# Side-chain replacements in a nanobody against a Lactococcus mRNA interferase

The target is an mRNA interferase from Lactococcus.

Target sequence: MTQIKQGDIIIANLNPKQGHEQQGFRPLLVLSNDIVDQYSNVVIVAPISSTERRLPLYIDLPKNLKTNGVVLLDQLTTIDYRSRGAKKAEAVSKEFLQEVLDVAQRIFKI

Starting nanobody, numbered sequentially along the chain: QVQLQESGGGLVQAGGSLRLSCAASGRTDSIKVSGWFRQAPGKEREFVAAVFLATDITYNADSVKGRFTISRDNAKNTVSLQMNSLKPEDTAVYYCAASLVNETAEPAFDYWGQGTQVTVSS

Modelled complex:
Amino acid sequence: MTQIKQGDIIIANLNPKQGHEQQGFRPLLVLSNDIVDQYSNVVIVAPISSTERRLPLYIDLPKNLKTNGVVLLDQLTTIDYRSRGAKKAEAVSKEFLQEVLDVAQRIFKI
Amino acid sequence: QVQLQESGGGLVQAGGSLRLSCAASGRTDSIKVSGWFRQAPGKEREFVAAVFLATDITYNADSVKGRFTISRDNAKNTVSLQMNSLKPEDTAVYYCAASLVNETAEPAFDYWGQGTQVTVSS
């Protein structure tokens, strides 16, 4: 199984009942660094949606990616991607990843 | 605004193979996921396979993993399901479906074909 890393776009089952045979697969952007996976076997992700709606915590994916859509930073979720049938689609640039992480960390500031 | 037409169903002996095709027309550029579902008599419709069109990533239900392969032909707006090593329990009406969102859950599929019967005799 390919190692999932920060900045990867993966497709996985966000609401699993029984692994990858259950439907509900969708693209997710991996935000957590490798330490979280190494110690806890999970990653923190933001869903990528086809929604036309725009809110302050929504970030459009760059046009040059295969994956299209909007990163939903108000719906961060922790997943065990190994049990959810995860497959890596592509990786975002470090520049885009930094932009996303800058917005995400602001959510947690006092 | 998307129309789907299945073809390729029929009667086949157990252990045989069959290839289903789904032709899409209309606003096909808006489709994000194409998939196959099936419904046997007296059972609920179930997921069989799907492909995410932007990335070509595919998923199969465990019951058909290793036997069925979903593929697509961009030039023809066609998605196919190659079914090998068929079993009597594969007998069902097979539906082609399309989603305008990047999800494989059945409620995300807005467009459905009329279905094609596949019958596998023992």
């Amino acid at each position: 199984m390919t190692q999932i890393k920060q900045g990867d776009i993966i497709i996985a089952n966000l609401n699993p009942k029984q692994g990858h045979e259950q439907q509900g697969f969708r693209p997710l952007l991996v935000l957590s660094n490798d330490i979280v996976d190494q110690y806890s076997n999970v990653v923190i992700v933001a869903p990528i949606s086809s929604t036309e709606r725009r809110l302050p915590l929504y970030i459009d994916l760059p046009k040059n990616l295969k994956t299209n859509g909007v990163v939903l930073l108000d719906q961060l979720t922790t997943i065990d991607y190994r049990s959810r049938g995860a497959k890596k689609a592509e990786a975002v640039s470090k520049e885009f990843l930094q932009e996303v992480l800058d917005v995400a960390q602001r959510i947690f500031k006092i | 605004q998307v129309q789907l037409q299945e073809s390729g169903g029929g009667l086949v002996q157990a252990g045989g193979s069959l290839r289903l095709s789904c032709a899409a027309s209309g606003r096909t550029d808006s489709i994000k996921v194409s998939g196959w579902f099936r419904q046997a008599p007296g059972k609920e419709r179930e997921f069989v396979a799907a492909v995410f069109l932007a990335t070509d990533i595919t998923y199969n239900a465990d019951s058909v993993k290793g036997r069925f392969t979903i593929s697509r032909d961009n030039a023809k707006n066609t998605v196919s399901l190659q079914m090998n090593s068929l079993k009597p329990e594969d007998t069902a009406v097979y539906y082609c479906a399309a989603s305008l969102v990047n999800e494989t859950a059945e409620p995300a599929f807005d467009y459905w074909g009329q279905g094609t019967q596949v019958t596998v005799s023992s």

All structures and changes in binding described here are computed predictions, not measurements.

## 1. Candidate E103->V

E103->V, in CDR3, leaves the nanobody a much weaker predicted binder than the starting design, which serves as the reference. The original glutamate lies against target R26 and forms a salt bridge with it. Valine is short and uncharged, so loss of this pairing is a likely cause, although the candidate cannot be placed reliably on the target. E103 is retained.

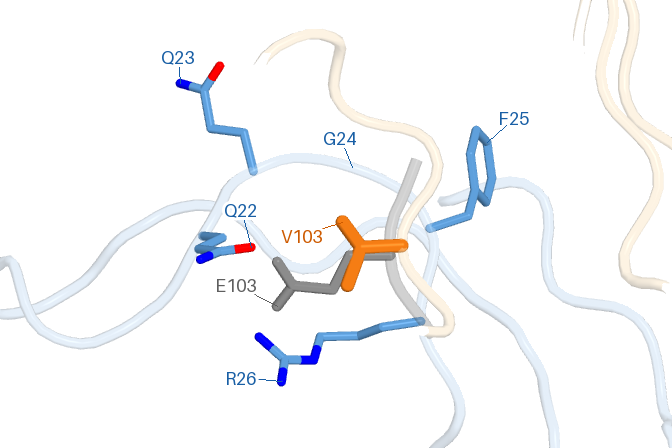
E103->V beside target Q22 through R26, with the old side chain in gray, the new one in orange and target residues in blue. Dashes in these pictures mark polar contacts in a single prediction; the text follows the consensus of the predictions, so the two can differ.

## 2. Candidate N102->S/T104->Y

N102->S/T104->Y, in CDR3, seems to diminish predicted affinity sharply. In the reference, N102 rests on target P27, while T104 makes hydrogen bonds to the backbone of target F25 through both its main chain and its side chain. Serine shortens the first residue, and tyrosine puts a bulky ring in place of a closely positioned hydroxyl. No dependable binding mode emerges, and either replacement could be responsible. Neither is kept.

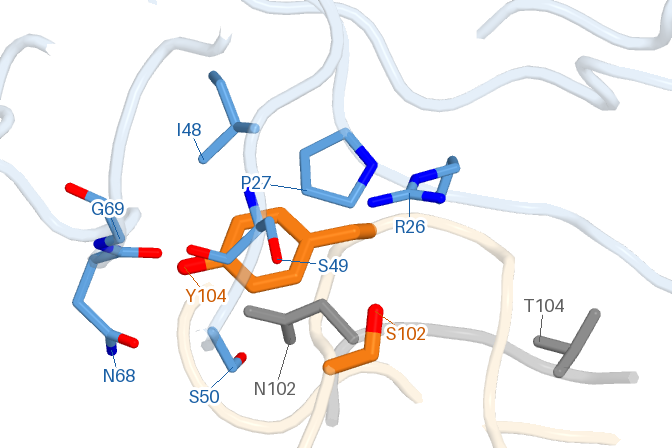
N102->S/T104->Y laid onto the earlier design's pose, near target R26, P27, S50 and N68.

## 3. Candidate Y59->M

Y59->M, in CDR2, appears to improve modelled binding to the target. Tyrosine packs against target I11, F25 and K87 and hydrogen-bonds to the target backbone at I11 and G85. Methionine keeps the packing partners without those bonds, and framework F47 loses its contact with target Q23. A flexible, nonpolar chain may fit this largely hydrophobic patch well enough to outweigh the losses. This candidate becomes the reference.

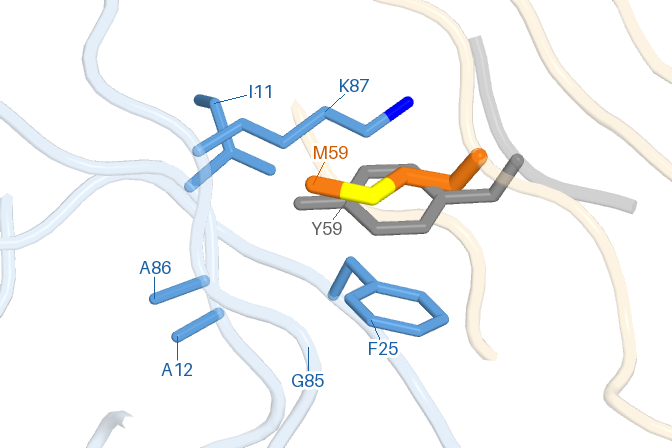
Y59->M among target I11, F25, G85 and K87.

## 4. Candidate F52->V

Once F52->V is introduced in CDR2, the predicted interaction with the target weakens greatly. The reference phenylalanine lies against target I11 and F25, sharing them with binder M59. Valine is also hydrophobic but is probably too small to span these residues; the modelled complex is too uncertain to confirm this. F52 stays.

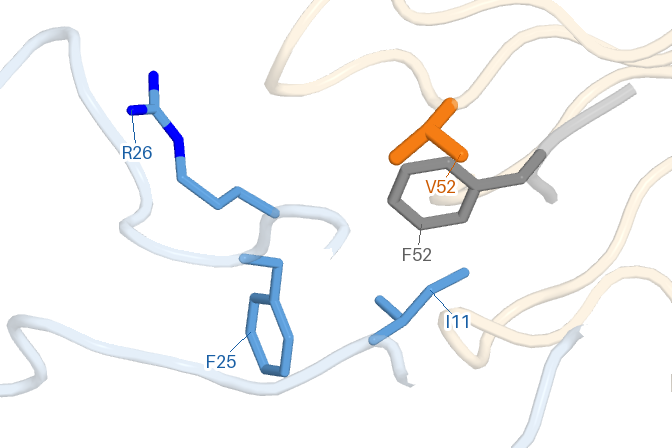
F52->V with target I11, F25 and R26.

## 5. Candidate E106->D

The modelled interface after E106->D, in CDR3, is plausibly less stable. Glutamate packs against target Q22, whereas the aspartate variant meets it through a backbone hydrogen bond. Because the charge is unchanged, the result suggests that the extra methylene of glutamate provides useful reach and packing. The reference keeps E106.

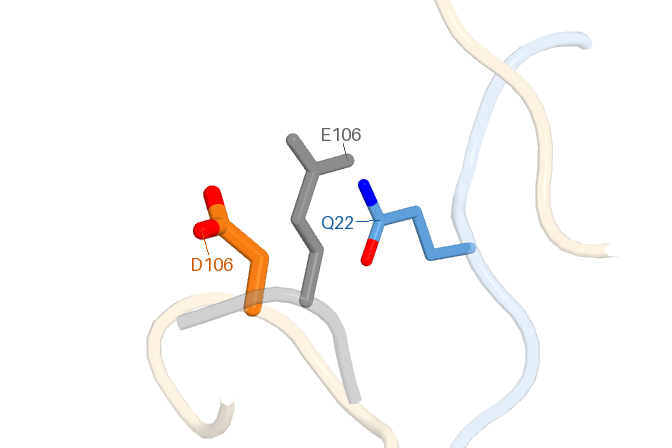
E106->D next to target Q22.

## 6. Candidate A54->S

A54->S, in CDR2, leaves the nanobody an about equally good binder in the prediction. Alanine only grazes target K66, and the serine hydroxyl adds a hydrogen bond to that residue's backbone. Such a bond may do little more than repay the cost of drawing the hydroxyl away from water. The reference is unchanged.

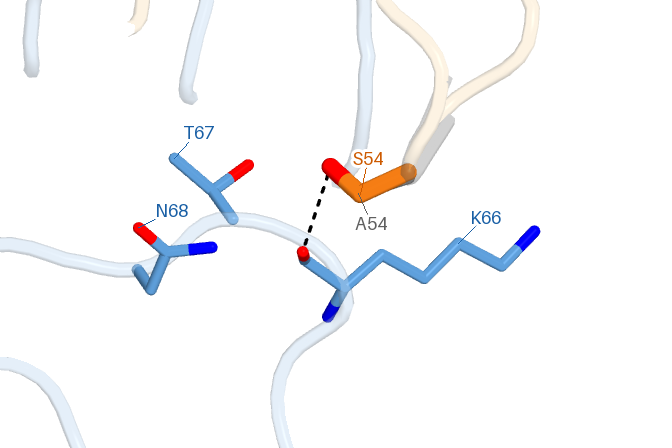
A54->S beside target K66, T67 and N68.

## 7. Candidate A105->N

A105->N, in CDR3, seems to leave computed affinity essentially intact. Alanine skims the target loop at Q22, Q23 and G24, and asparagine makes similarly faint contact with Q22 and G24. The larger polar group apparently has room but finds no hydrogen-bonding partner on the target. It is not carried forward.

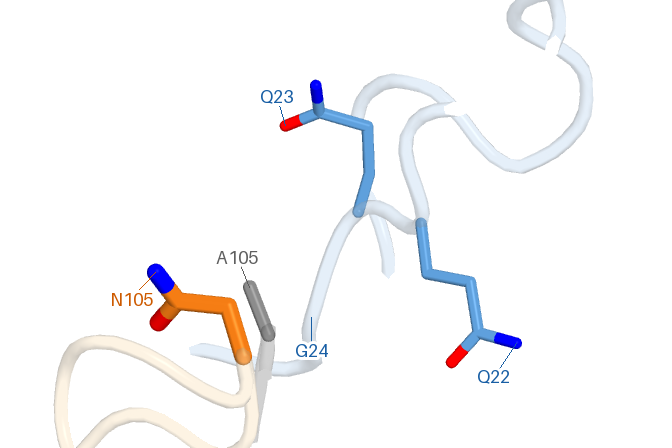
A105->N alongside target Q22, Q23 and G24.

## 8. Candidate T58->D/P107->L

T58->D/P107->L, spanning CDR2 and CDR3, appears to have no appreciable effect on predicted binding. Aspartate preserves the backbone hydrogen bond from binder position 58 to target K87 and adds a salt bridge to the same lysine. Neither proline nor leucine at 107 touches the target consistently. The new charge pair may be worth little in water, or the proline replacement may offset it. Neither is adopted.

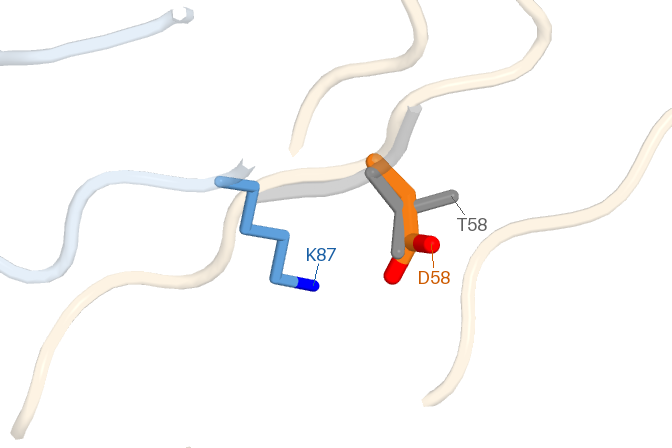
T58->D with target K87.

## 9. Candidate A54->S/N102->M

Once A54->S/N102->M is introduced, the predicted interaction between binder and target strengthens. In CDR2, S54 again hydrogen-bonds to the backbone of target K66 and now also packs against that residue. In CDR3, methionine keeps the contact that asparagine makes with target P27 and extends to target T67.

Since A54->S alone is neutral on the same reference, the gain probably depends on the long, nonpolar methionine, either by itself or together with serine on the same target loop. Both replacements enter the reference.

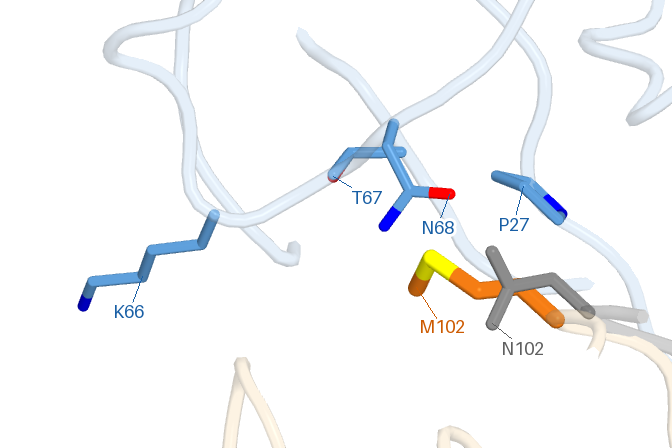
N102->M among target P27, K66, T67 and N68.

## 10. Candidate M102->L

The computed interface after M102->L is plausibly far less stable. Leucine still meets target P27 but trades target T67 for S50, which binder V101 ceases to contact. New packing of binder F47 on target F25 and binder F52 on target R26 does not compensate. Hydrophobicity alone thus seems insufficient at 102: the branched leucine may fall short of T67 and crowd its neighbor. M102 is retained.

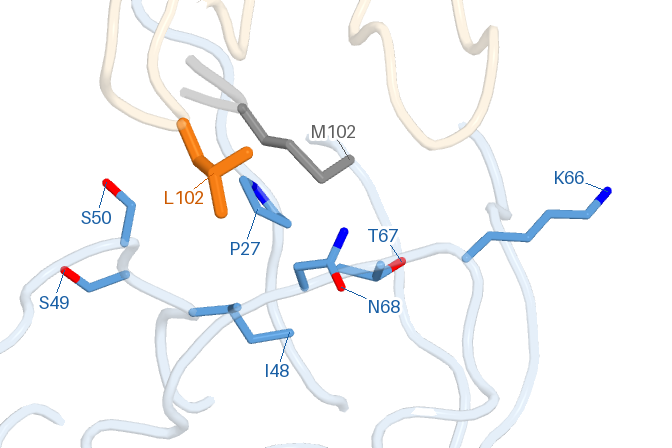
M102->L with target P27, S50 and T67.

## 11. Candidate F52->I

F52->I leaves the nanobody a far weaker predicted binder. Isoleucine holds on to target I11 but, unlike phenylalanine, misses target F25. The binder also shifts, losing the packing of its T55 on target A89 and its E103 on target R26. Together with the valine result, this suggests that the broad aromatic ring helps seat the whole interface. The replacement is discarded.

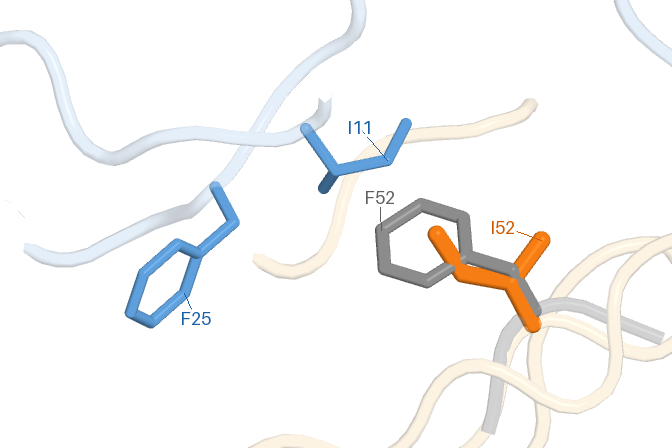
F52->I beside target I11 and F25.

## 12. Candidate M59->L

M59->L seems to diminish expected affinity severely. Methionine contacts target I11, F25 and K87, whereas leucine reaches only F25. A hydrogen bond gained between binder T104 and the backbone of target Q23 does not make up the difference. Tyrosine and methionine both extend farther than leucine, so reach across this patch is the likely requirement. M59 remains.

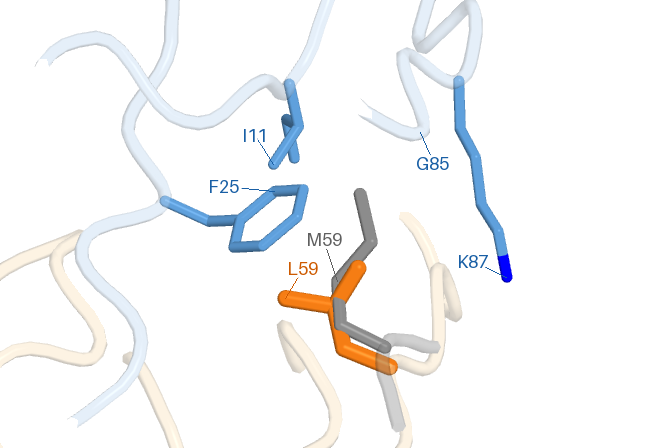
M59->L among target I11, F25, G85 and K87.

## 13. Candidate T104->G

T104->G appears to impair predicted binding to the target greatly. The main-chain hydrogen bond with target F25 survives, but the bond from the threonine hydroxyl is gone. Binder E103 also stops packing against target R26, while binder F47 gains contact with target F25. Glycine plausibly both removes an anchor and loosens CDR3. The reference keeps T104.

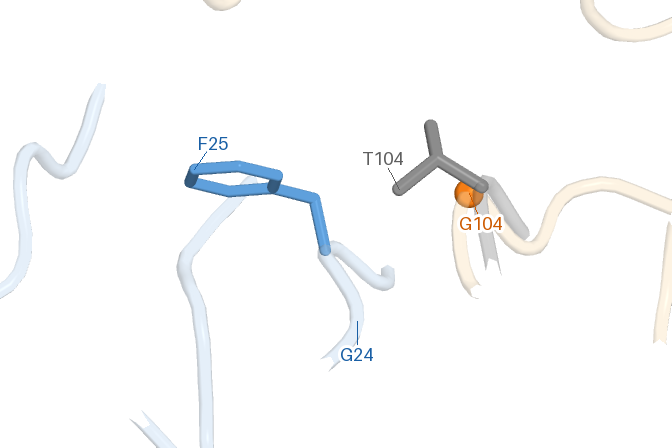
T104->G next to target G24 and F25.

## 14. Candidate T55->V

Once T55->V is introduced in CDR2, the modelled interaction strengthens. Both side chains pack against target K66 and A89, and elsewhere binder F47 gains contact with target F25. That contact also appears in candidates that fare poorly, so the contacts alone do not explain the gain. Valine has nearly the shape of threonine with a methyl in place of the hydroxyl, which may better suit an alanine and the aliphatic stem of a lysine. This candidate becomes the reference.

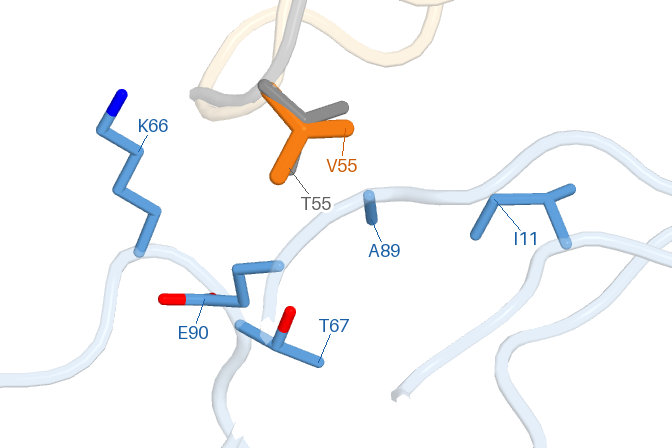
T55->V near target I11, K66, A89 and E90.

## 15. Candidate I57->Y

The predicted interface after I57->Y, in CDR2, is plausibly much less stable. Isoleucine nestles against the target's strand residues I11, K87 and A89. With tyrosine, no trustworthy arrangement of the complex is obtained, perhaps because a long, rigid ring with a polar tip cannot fit that space. I57 is retained.

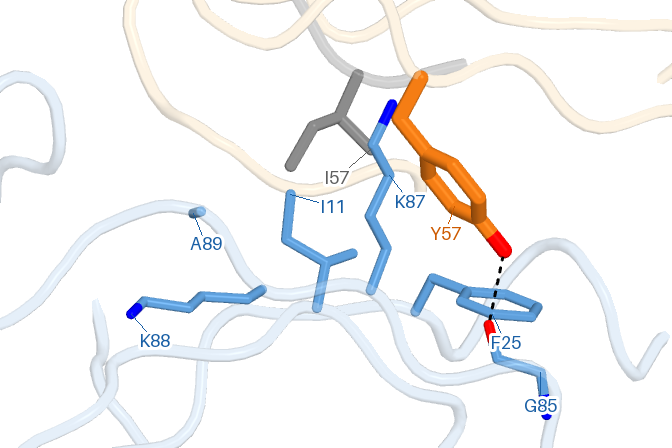
I57->Y among target I11, F25, K87 and A89.

## 16. Candidate F52->L/T58->I

F52->L/T58->I, in CDR2, leaves the nanobody a much weaker binder in the prediction. Leucine contacts target I11 but loses target F25, and binder S54 no longer packs against target K66. Isoleucine at 58 preserves the backbone hydrogen bond to target K87. The earlier results at 52 make loss of the ring a reasonable suspect, but neither replacement is tested alone. Neither is kept.

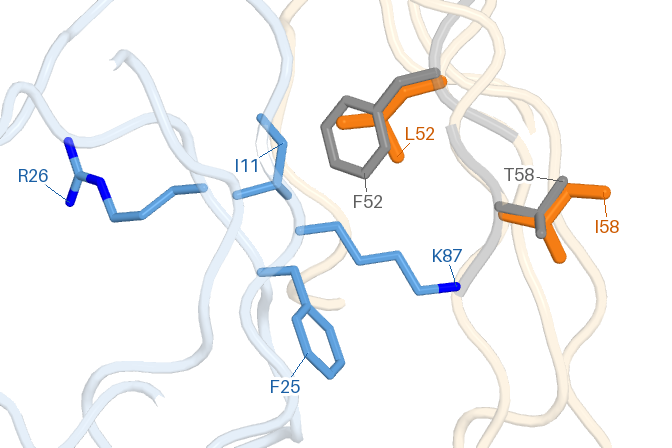
F52->L/T58->I with target I11, F25, R26 and K87.

## Final design

The best design is candidate 14, which carries A54->S/T55->V/Y59->M/N102->M. It is predicted to bind far better than the starting nanobody, and its interface is modelled with confidence.

Final sequence: QVQLQESGGGLVQAGGSLRLSCAASGRTDSIKVSGWFRQAPGKEREFVAAVFLSVDITMNADSVKGRFTISRDNAKNTVSLQMNSLKPEDTAVYYCAASLVMETAEPAFDYWGQGTQVTVSS

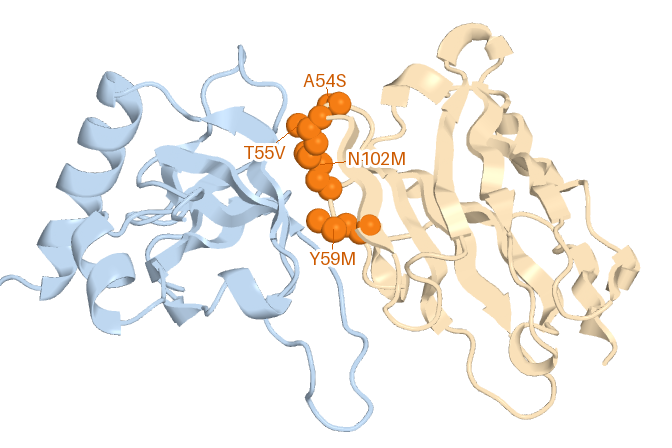
The whole final complex, with the target in pale blue, the binder in pale orange and side chains that differ from the start as orange spheres.

## What the target wants from a binder

The predictions favor close, nonpolar coverage by CDR2 of the target surface formed by I11, F25, K87 and A89. On the binder, this means an aromatic F52 bridging target I11 and F25, a compact I57, a long and flexible M59, and valine rather than threonine at 55. Position 58 holds target K87 through a backbone bond that persists with each side chain tried.

In CDR3, the predictions favor methionine at 102 to reach from target P27 to T67, glutamate at 103 to pair with target R26, and threonine at 104 to bond with the backbone of target F25. Glutamate is preferred to aspartate at 106, beside target Q22.

Added polar groups at binder positions 54, 58 and 105 are tolerated but show no independent benefit. The predictions argue against replacing the ring at 52 with an aliphatic chain, enlarging 57 to tyrosine, stripping the charge from 103 or the side chain from 104, and treating leucine as a stand-in for methionine at 59 or 102.